# A nanobody against a DUF3276 family protein

The starting design was a 115-residue nanobody set against the strands and adjoining loops of a DUF3276 family protein from Bacteroidota. All structures and outcomes here were computed, and none was tested by experiment.

Target sequence: MTDDKGIASIKVAAGKRTYFIDAKKTKEGATYLKLSESKRLDNGEYERHQIMIFEEDINNIVEALRKILPHFKTYKKPETKSKMEQIKEKFSNAYKPWTEEDDLKLTELFCEGKKAKELSEIFQRNVGAINSRIEKLELK

Starting nanobody: QVQLQESGGGLVQPGGSLRLSCAASGSDFDDYDMGWYRQPPGKQREWVATINIAGEPDYADSVKGRFAISRDNAKNTVYLQMNDLKPEDTAVYYCNANTFDSRSWGQGTQVTVSS

Computed backbone of the complex, before any changes:
């Protein structure tokens, strides 16, 4: 582990403590997070602690932290995007009106046998919007 | 790896002042807590002062109010301003660089406070 490659390092100074947040890679190529604390004692000696969190555990650890962080008075919860904003990022045409050109193209592709999932990608609208328009245009 | 070289020691009368310097070379100086330690004659080395990576100093009680530690990251140098020196400040003064994985020491500079 001491021979592992450093990818990124962030240091946080907190008086007698310095925290280190490191991304590292083993010789075998596995990526892990190393969380370290170096604490200076009153006699000038240092107390050191560390833990390692491997890549396969990162999502679970982050989710656990997300659940714990609201108990801290100084924690600012990041603003979340509205559901409409999230849909617009995924589908570039979400909530835009259907044009007559779009309706003609949708009709053509539906009659060619294309399924709702494929049409969702072509028109950049979610499957629900595709199915709703198909019904409105009476193409069933 | 960081390499450290102290300077500025010498003989001074009680009540006098000295400024010690420690020049660092090699690694990223900005990432180290820098410190001064001293070894009085016949005694174990003891902590004097530390300045962390954010520039925040801390001092042993015996020197607080008389000594001031500072760092100049552009010059890779840490300083110890020693005022109102007393005979009990007589020691070899060592510069120290500390990070999580390593601790480096200079060779020391002698400070003698005598009339």
């Amino acid at each position: 582990m001491t021979d592992d490659k450093g990818i990124a390092s962030i240091k946080v100074a907190a008086g007698k403590r310095t925290y280190f947040i490191d991304a590292k890679k083993t010789k075998e190529g596995a990526t892990y997070l190393k969380l370290s604390e170096s604490k200076r004692l009153d006699n000038g000696e240092y107390e050191r602690h560390q833990i390692m969190i491997f890549e396969e555990d990162i999502n679970n650890i982050v989710e656990a932290l997300r659940k714990i962080l609201p108990h801290f008075k100084t924690y600012k919860k990041p603003e979340t995007k509205s559901k409409m904003e999230q849909i617009k990022e995924k589908f570039s045409n979400a909530y835009k009106p259907w044009t007559e050109e779009d309706d003609l193209k949708l009709t053509e592709l539906f009659c060619e046998g294309k399924k709702a999932k494929e049409l969702s990608e072509i028109f950049q609208r979610n499957v629900g919007a595709i199915n709703s328009r198909i019904e409105k245009l009476e193409l069933k | 790896q960081v390499q450290l070289q102290e300077s500025g020691g010498g003989l001074v009368q009680p009540g006098g002042s000295l400024r010690l310097s420690c020049a660092a070379s090699g690694s990223d100086f900005d990432d180290y807590d820098m410190g001064w330690y001293r070894q009085p004659p016949g005694k174990q080395r003891e902590w004097v002062a530390t300045i962390n990576i954010a520039g925040e100093p801390d001092y042993a009680d015996s020197v607080k109010g008389r000594f001031a530690i500072s760092r100049d990251n552009a010059k890779n140098t840490v300083y110890l301003q020693m005022n109102d020196l007393k005979p009990e400040d007589t020691a070899v003064y060592y510069c120290n660089a500390n990070t999580f994985d390593s601790r480096s020491w200079g060779q020391g500079t002698q400070v003698t406070v005598s009339s």

Numbering runs sequentially along each chain, with no antibody scheme. The nanobody's CDR1 reached target Lys11, its CDR2 lay against Lys11, Ala13, Gly15 and Arg40, and its CDR3 met Phe20, Tyr46 and Arg48. Framework residues Tyr37 and Trp47 rested on target Gly44. Each variant was made from the best design so far, the baseline, and compared with it.

## Around target Arg40 and Phe20

The first mutation was Asp33Glu in CDR1, where the aspartate only grazed target Thr18 and Tyr46. Put simply, it was predicted to make the nanobody hold the target more tightly. Glu33 formed a salt bridge with target Arg40 and lay against Tyr46, hydrogen-bonding to it. The extra methylene probably brought the carboxylate within reach. This variant became the baseline.

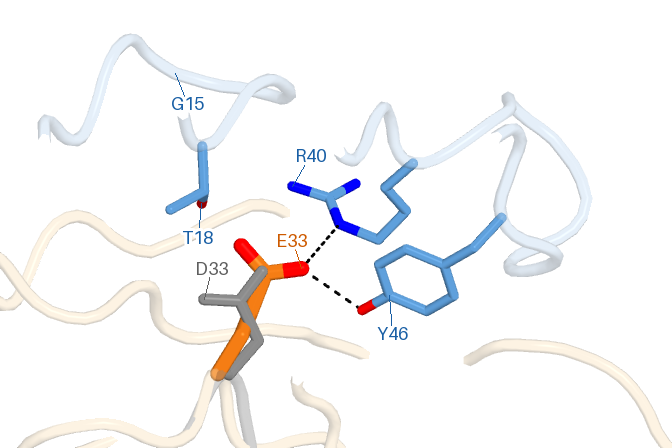
Asp33Glu near target Arg40 and Tyr46, with the old side chain gray, the new one orange and target residues blue. Here and below, any dashes link polar atoms that lie close in one sampled model; the text goes by what most predictions agree on, which may be fewer bonds.

Thr99Leu changed a CDR3 residue whose backbone hydrogen-bonded to target Arg48. Predicted affinity roughly matched the baseline. Leu99 touched target Phe20 but lacked that bond, perhaps an even trade, and Thr99 stayed.

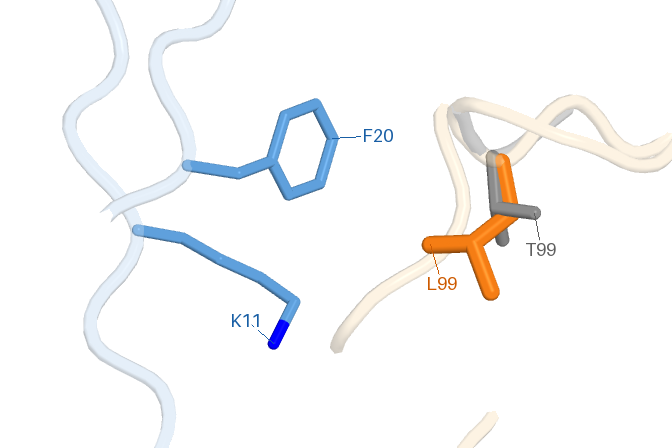
Thr99Leu with target Lys11 and Phe20.

Asp58Ala removed a CDR2 carboxylate that lay against target Arg40 in a salt bridge. In modelled binding, the variant was essentially unchanged. Ala58 hardly reached the arginine, so the bridge seemed dispensable, possibly because Glu33 also paired with that charge. Asp58 was retained.

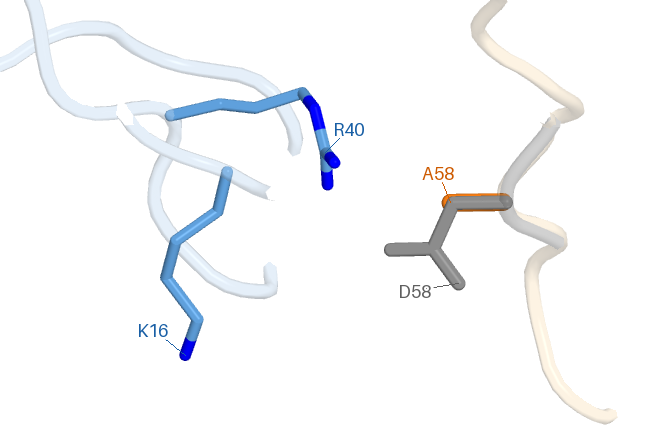
Asp58Ala with target Lys16 and Arg40.

Thr50Met lengthened another CDR2 side chain resting on target Arg40. It amounted to a downgrade in predicted binding and was dropped. Met50 still touched the arginine, and nanobody Asn98 gained a hydrogen bond to target Tyr46. The contacts did not explain the loss, though crowding was possible.

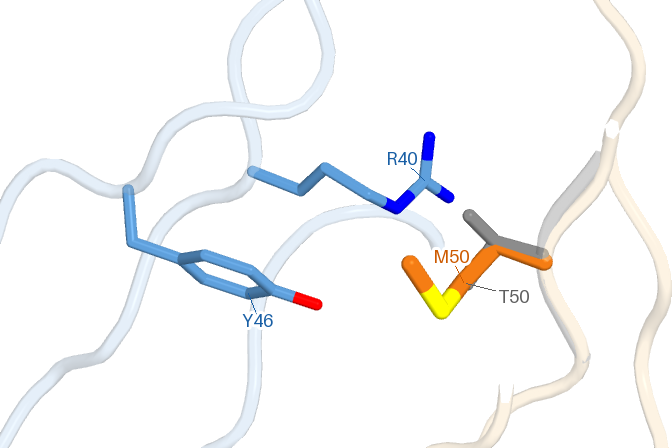
Thr50Met beside target Arg40 and Tyr46.

Thr50Tyr put an aromatic ring in place of the same threonine next to target Arg40. With it, predicted binding weakened, and Thr50 again stayed. The variant could not be placed reliably, but both results suggested little room for bulk here.

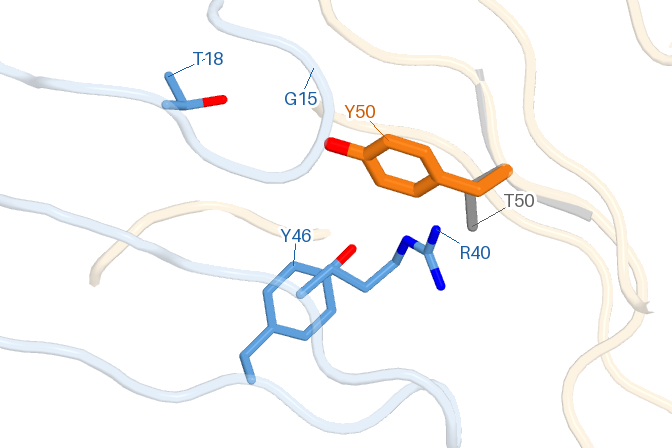
Thr50Tyr with target Gly15, Thr18, Arg40 and Tyr46.

## The Lys11 strand and the Tyr46 region

Ile53Asp replaced a CDR2 side chain lying across target Lys11 and Ala13. The nanobody was expected to hold less tightly, so the mutation was discarded. No trustworthy arrangement emerged. Despite the nearby lysine, a carboxylate was probably a poor substitute for a branched hydrocarbon covering this patch.

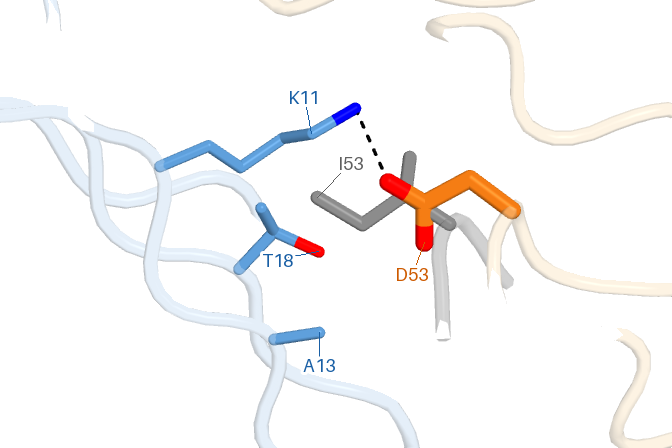
Ile53Asp near target Lys11, Ala13 and Thr18.

Glu33Ser+Asn98Ile altered the glutamate linking target Arg40 and Tyr46, along with a CDR3 asparagine that touched Tyr46 and hydrogen-bonded to Arg48. Computed affinity fell, and the baseline stood. The binding geometry was too uncertain to read. Serine lacks glutamate's reach and charge, and isoleucine's side chain cannot hydrogen-bond, so either could have been responsible.

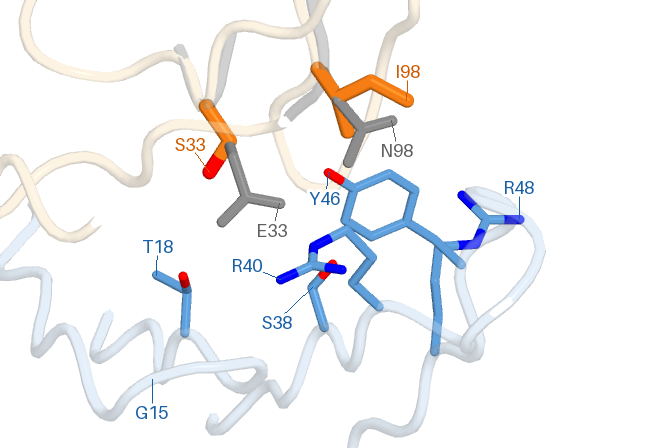
Glu33Ser+Asn98Ile with target Ser38, Arg40, Tyr46 and Arg48.

Arg103Met changed a CDR3 residue that hydrogen-bonded to the backbone of target Gly44, paired with Glu45 and leaned on Tyr46. As far as predicted binding went, little changed, and Arg103 remained. Met103 kept only the tyrosine contact, suggesting that the polar links added little net benefit, as is common where water competes for them.

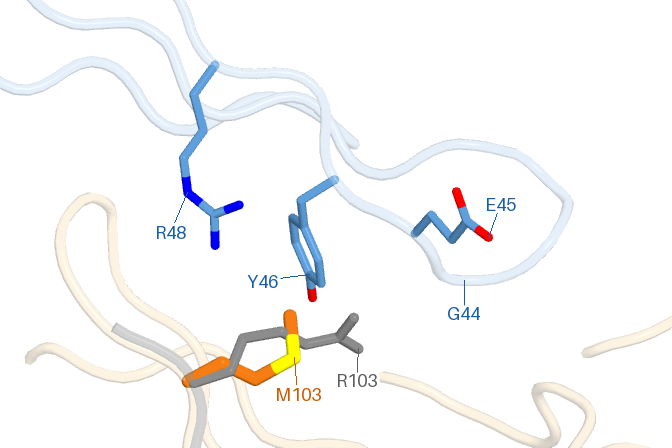
Arg103Met beside target Gly44, Glu45, Tyr46 and Arg48.

## Where CDR3 and CDR2 crossed the strands

Phe100Leu shrank a CDR3 residue that touched target Phe20, Lys34, Ser36, Glu37 and Arg48 through Gln50, with a backbone hydrogen bond to Arg48. It was a neutral mutation for predicted binding and was not adopted. Leu100 kept that bond and the contacts with Phe20, Ser36 and Arg48. The ring's wider reach apparently mattered little.

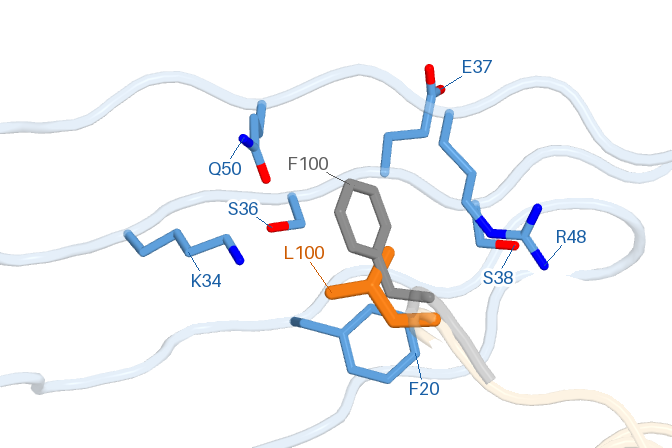
Phe100Leu with target Phe20, Ser36, Arg48 and Gln50.

Asn52Leu+Ile53Leu changed the CDR2 asparagine that hydrogen-bonded to the backbone of target Gly15 and the isoleucine on Lys11 and Ala13. With this pair, predicted binding weakened sharply, and both were discarded. The complex could not be modelled with confidence. Losing the amide, reshaping the hydrophobic side chain, or both might have unseated the loop.

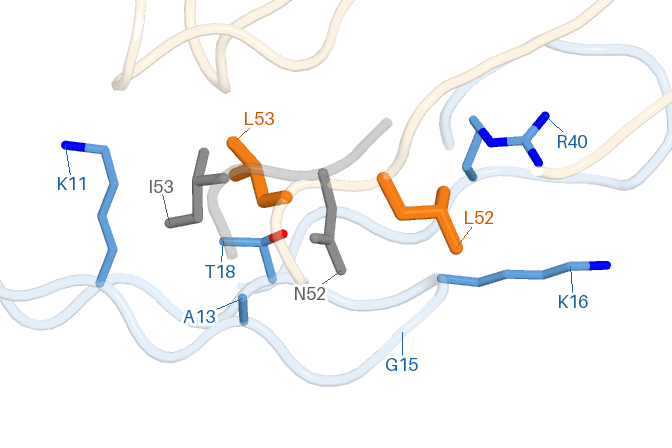
Asn52Leu+Ile53Leu near target Lys11, Ala13, Gly15 and Thr18.

Phe100Lys returned to the phenylalanine spread between target Phe20 and Gln50. The nanobody was predicted to grip more tightly. Lys100 kept the Phe20 contact and the backbone bond to Arg48, and added a salt bridge with target Asp22. Elsewhere, nanobody Ile53 reached target Thr18, Asn98 hydrogen-bonded to target Ser38, and the Ser102 backbone bonded to target Arg48, while Asp101 lost a salt bridge with target Lys34. Lysine probably suited the site because its hydrocarbon stem could lie on the ring while its charge reached an acid, which neither phenylalanine nor leucine could offer. It joined the baseline.

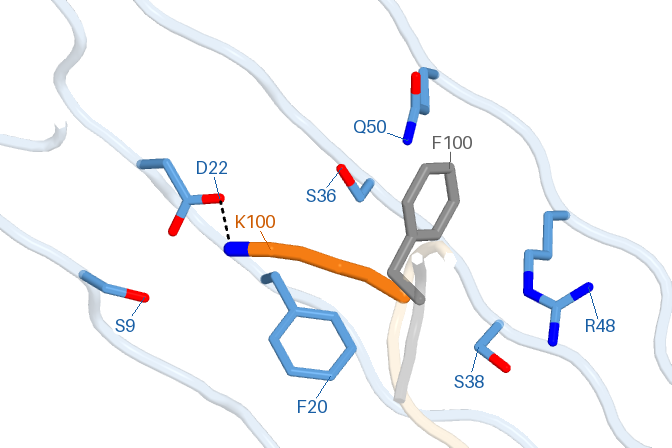
Phe100Lys with target Phe20, Asp22 and Arg48.

Thr50Ser removed a methyl group from the residue against target Arg40. Predicted affinity rose, and the mutation was carried forward. Ser50 kept the contact and added a hydrogen bond to the arginine. Set beside methionine and tyrosine, this pointed to a tight space that suited a small hydroxyl side chain.

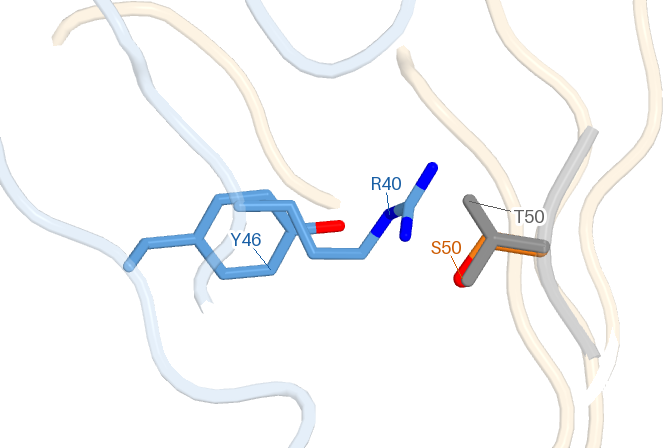
Thr50Ser beside target Arg40 and Tyr46.

Asn52Thr+Ile53Asn replaced the asparagine bonded to target Gly15 and the isoleucine now covering Lys11, Ala13 and Thr18. In modelled binding, the variant was severely impaired, and it was dropped. Thr52 merely brushed Gly15, and Asn53 touched only Lys11. Nanobody Asp101 regained its bridge to target Lys34, but Asp58 lost its close packing with target Arg40, and Arg103 came near the like charge of target Arg48. The loop had probably lost its footing, though neither mutation could be singled out.

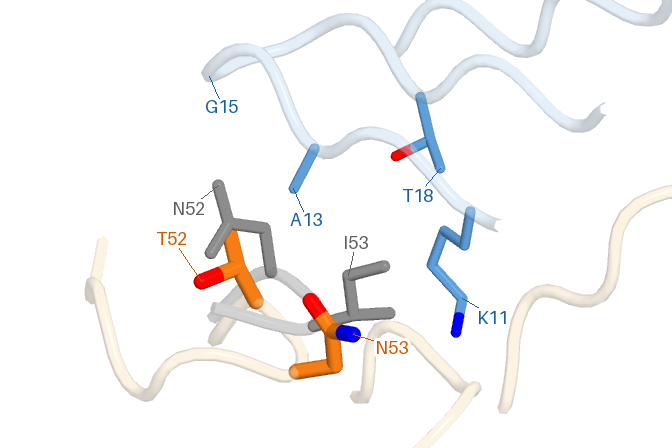
Asn52Thr+Ile53Asn with target Lys11, Ala13, Gly15 and Thr18.

## The flanks of the site

Thr99Ile+Arg103Thr changed the threonine backbone-bonded to target Arg48 and the arginine spanning Gly44, Glu45 and Tyr46. The pair was a step down in predicted binding and was not kept. Ile99 touched target Phe20 in place of its Arg48 bond, Thr103 traded the old contacts for a hydrogen bond to Arg48, and nanobody Ile53 left target Thr18. Each position had tolerated a different substitution alone. Losing the Tyr46 contact that methionine preserved may have mattered, but the cause was not isolated.

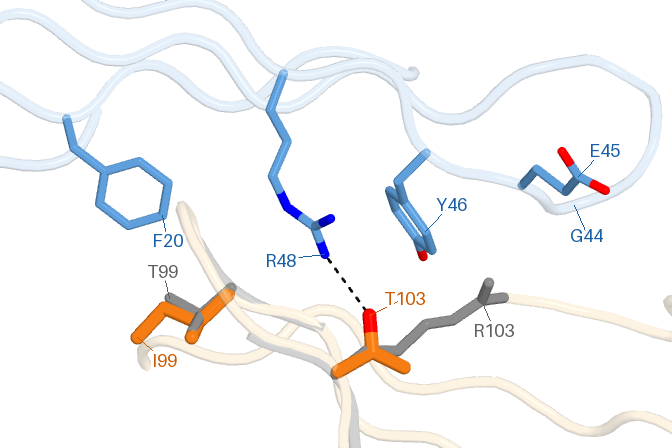
Thr99Ile+Arg103Thr with target Phe20, Glu45, Tyr46 and Arg48.

Asp31Trp+Asp101Glu replaced a CDR1 aspartate salt-bridged to target Lys11 and a CDR3 aspartate that scarcely met Arg48 and Gln50. With these, predicted binding improved, and both entered the baseline. Trp31 spread over target Ser9, Ile10, Lys11 and Phe20, while nanobody Asp30 took over the Lys11 bridge. Glu101 paired with target Lys34. The broad ring and the longer acid could each have helped.

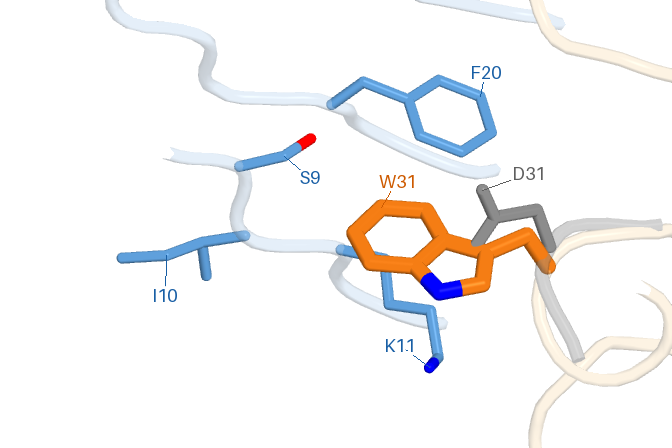
Asp31Trp with target Ser9, Ile10, Lys11 and Phe20.

Trp31Phe+Asn98Gln shrank that ring on target Ser9, Ile10, Lys11 and Phe20, and lengthened the asparagine that touched Tyr46 and hydrogen-bonded to Ser38 and Arg48. The nanobody was expected to hold far less tightly, so the baseline stood. Phe31 no longer reached Ile10, and Gln98 kept only the Tyr46 contact. The longer amide may have been misaligned for hydrogen bonding, although the smaller ring could also have contributed.

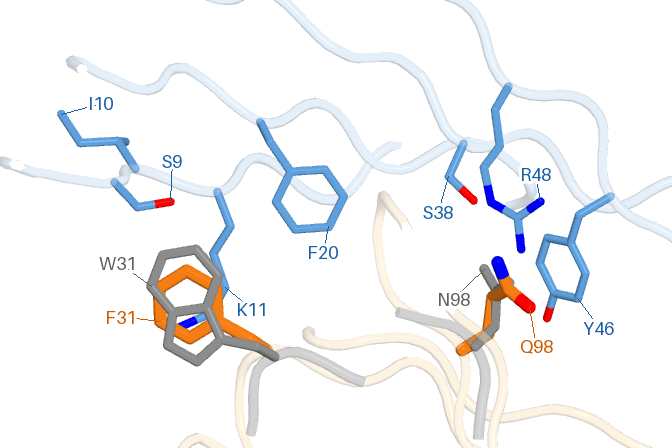
Trp31Phe+Asn98Gln with target Ile10, Phe20, Ser38, Tyr46 and Arg48.

## What this target wants from a binder

The best design carried Asp31Trp+Asp33Glu+Thr50Ser+Phe100Lys+Asp101Glu. It was predicted to bind far better than the start, with moderate confidence in the modelled interface.

Final nanobody: QVQLQESGGGLVQPGGSLRLSCAASGSDFDWYEMGWYRQPPGKQREWVASINIAGEPDYADSVKGRFAISRDNAKNTVYLQMNDLKPEDTAVYYCNANTKESRSWGQGTQVTVSS

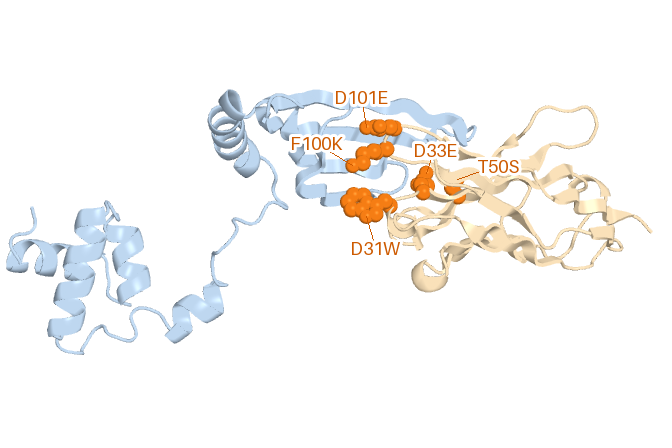
The final complex, with the target pale blue, the nanobody pale orange and side chains that differ from the start as orange spheres.

The predictions favored a long acid at nanobody position 33 for target Arg40 and Tyr46, and lysine at 100 to cross target Phe20 toward Asp22. They favored a small side chain at 50, although the serine's hydrogen bond to Arg40 was absent from the final model. Tryptophan at 31, over target Ser9 to Lys11 and Phe20, and glutamate at 101, facing target Lys34, were supported only as a pair.

They also favored keeping nanobody Ile53 on the target's Ala13 patch, Asn52 at the Gly15 backbone, and Asn98 between Ser38 and Arg48, though the asparagines were changed only alongside other residues. Nanobody positions 58, 99 and 103 each tolerated a single substitution without gain. The predictions argued against bulk at 50, an acid at 53, and replacing the Asn52 and Ile53 pair.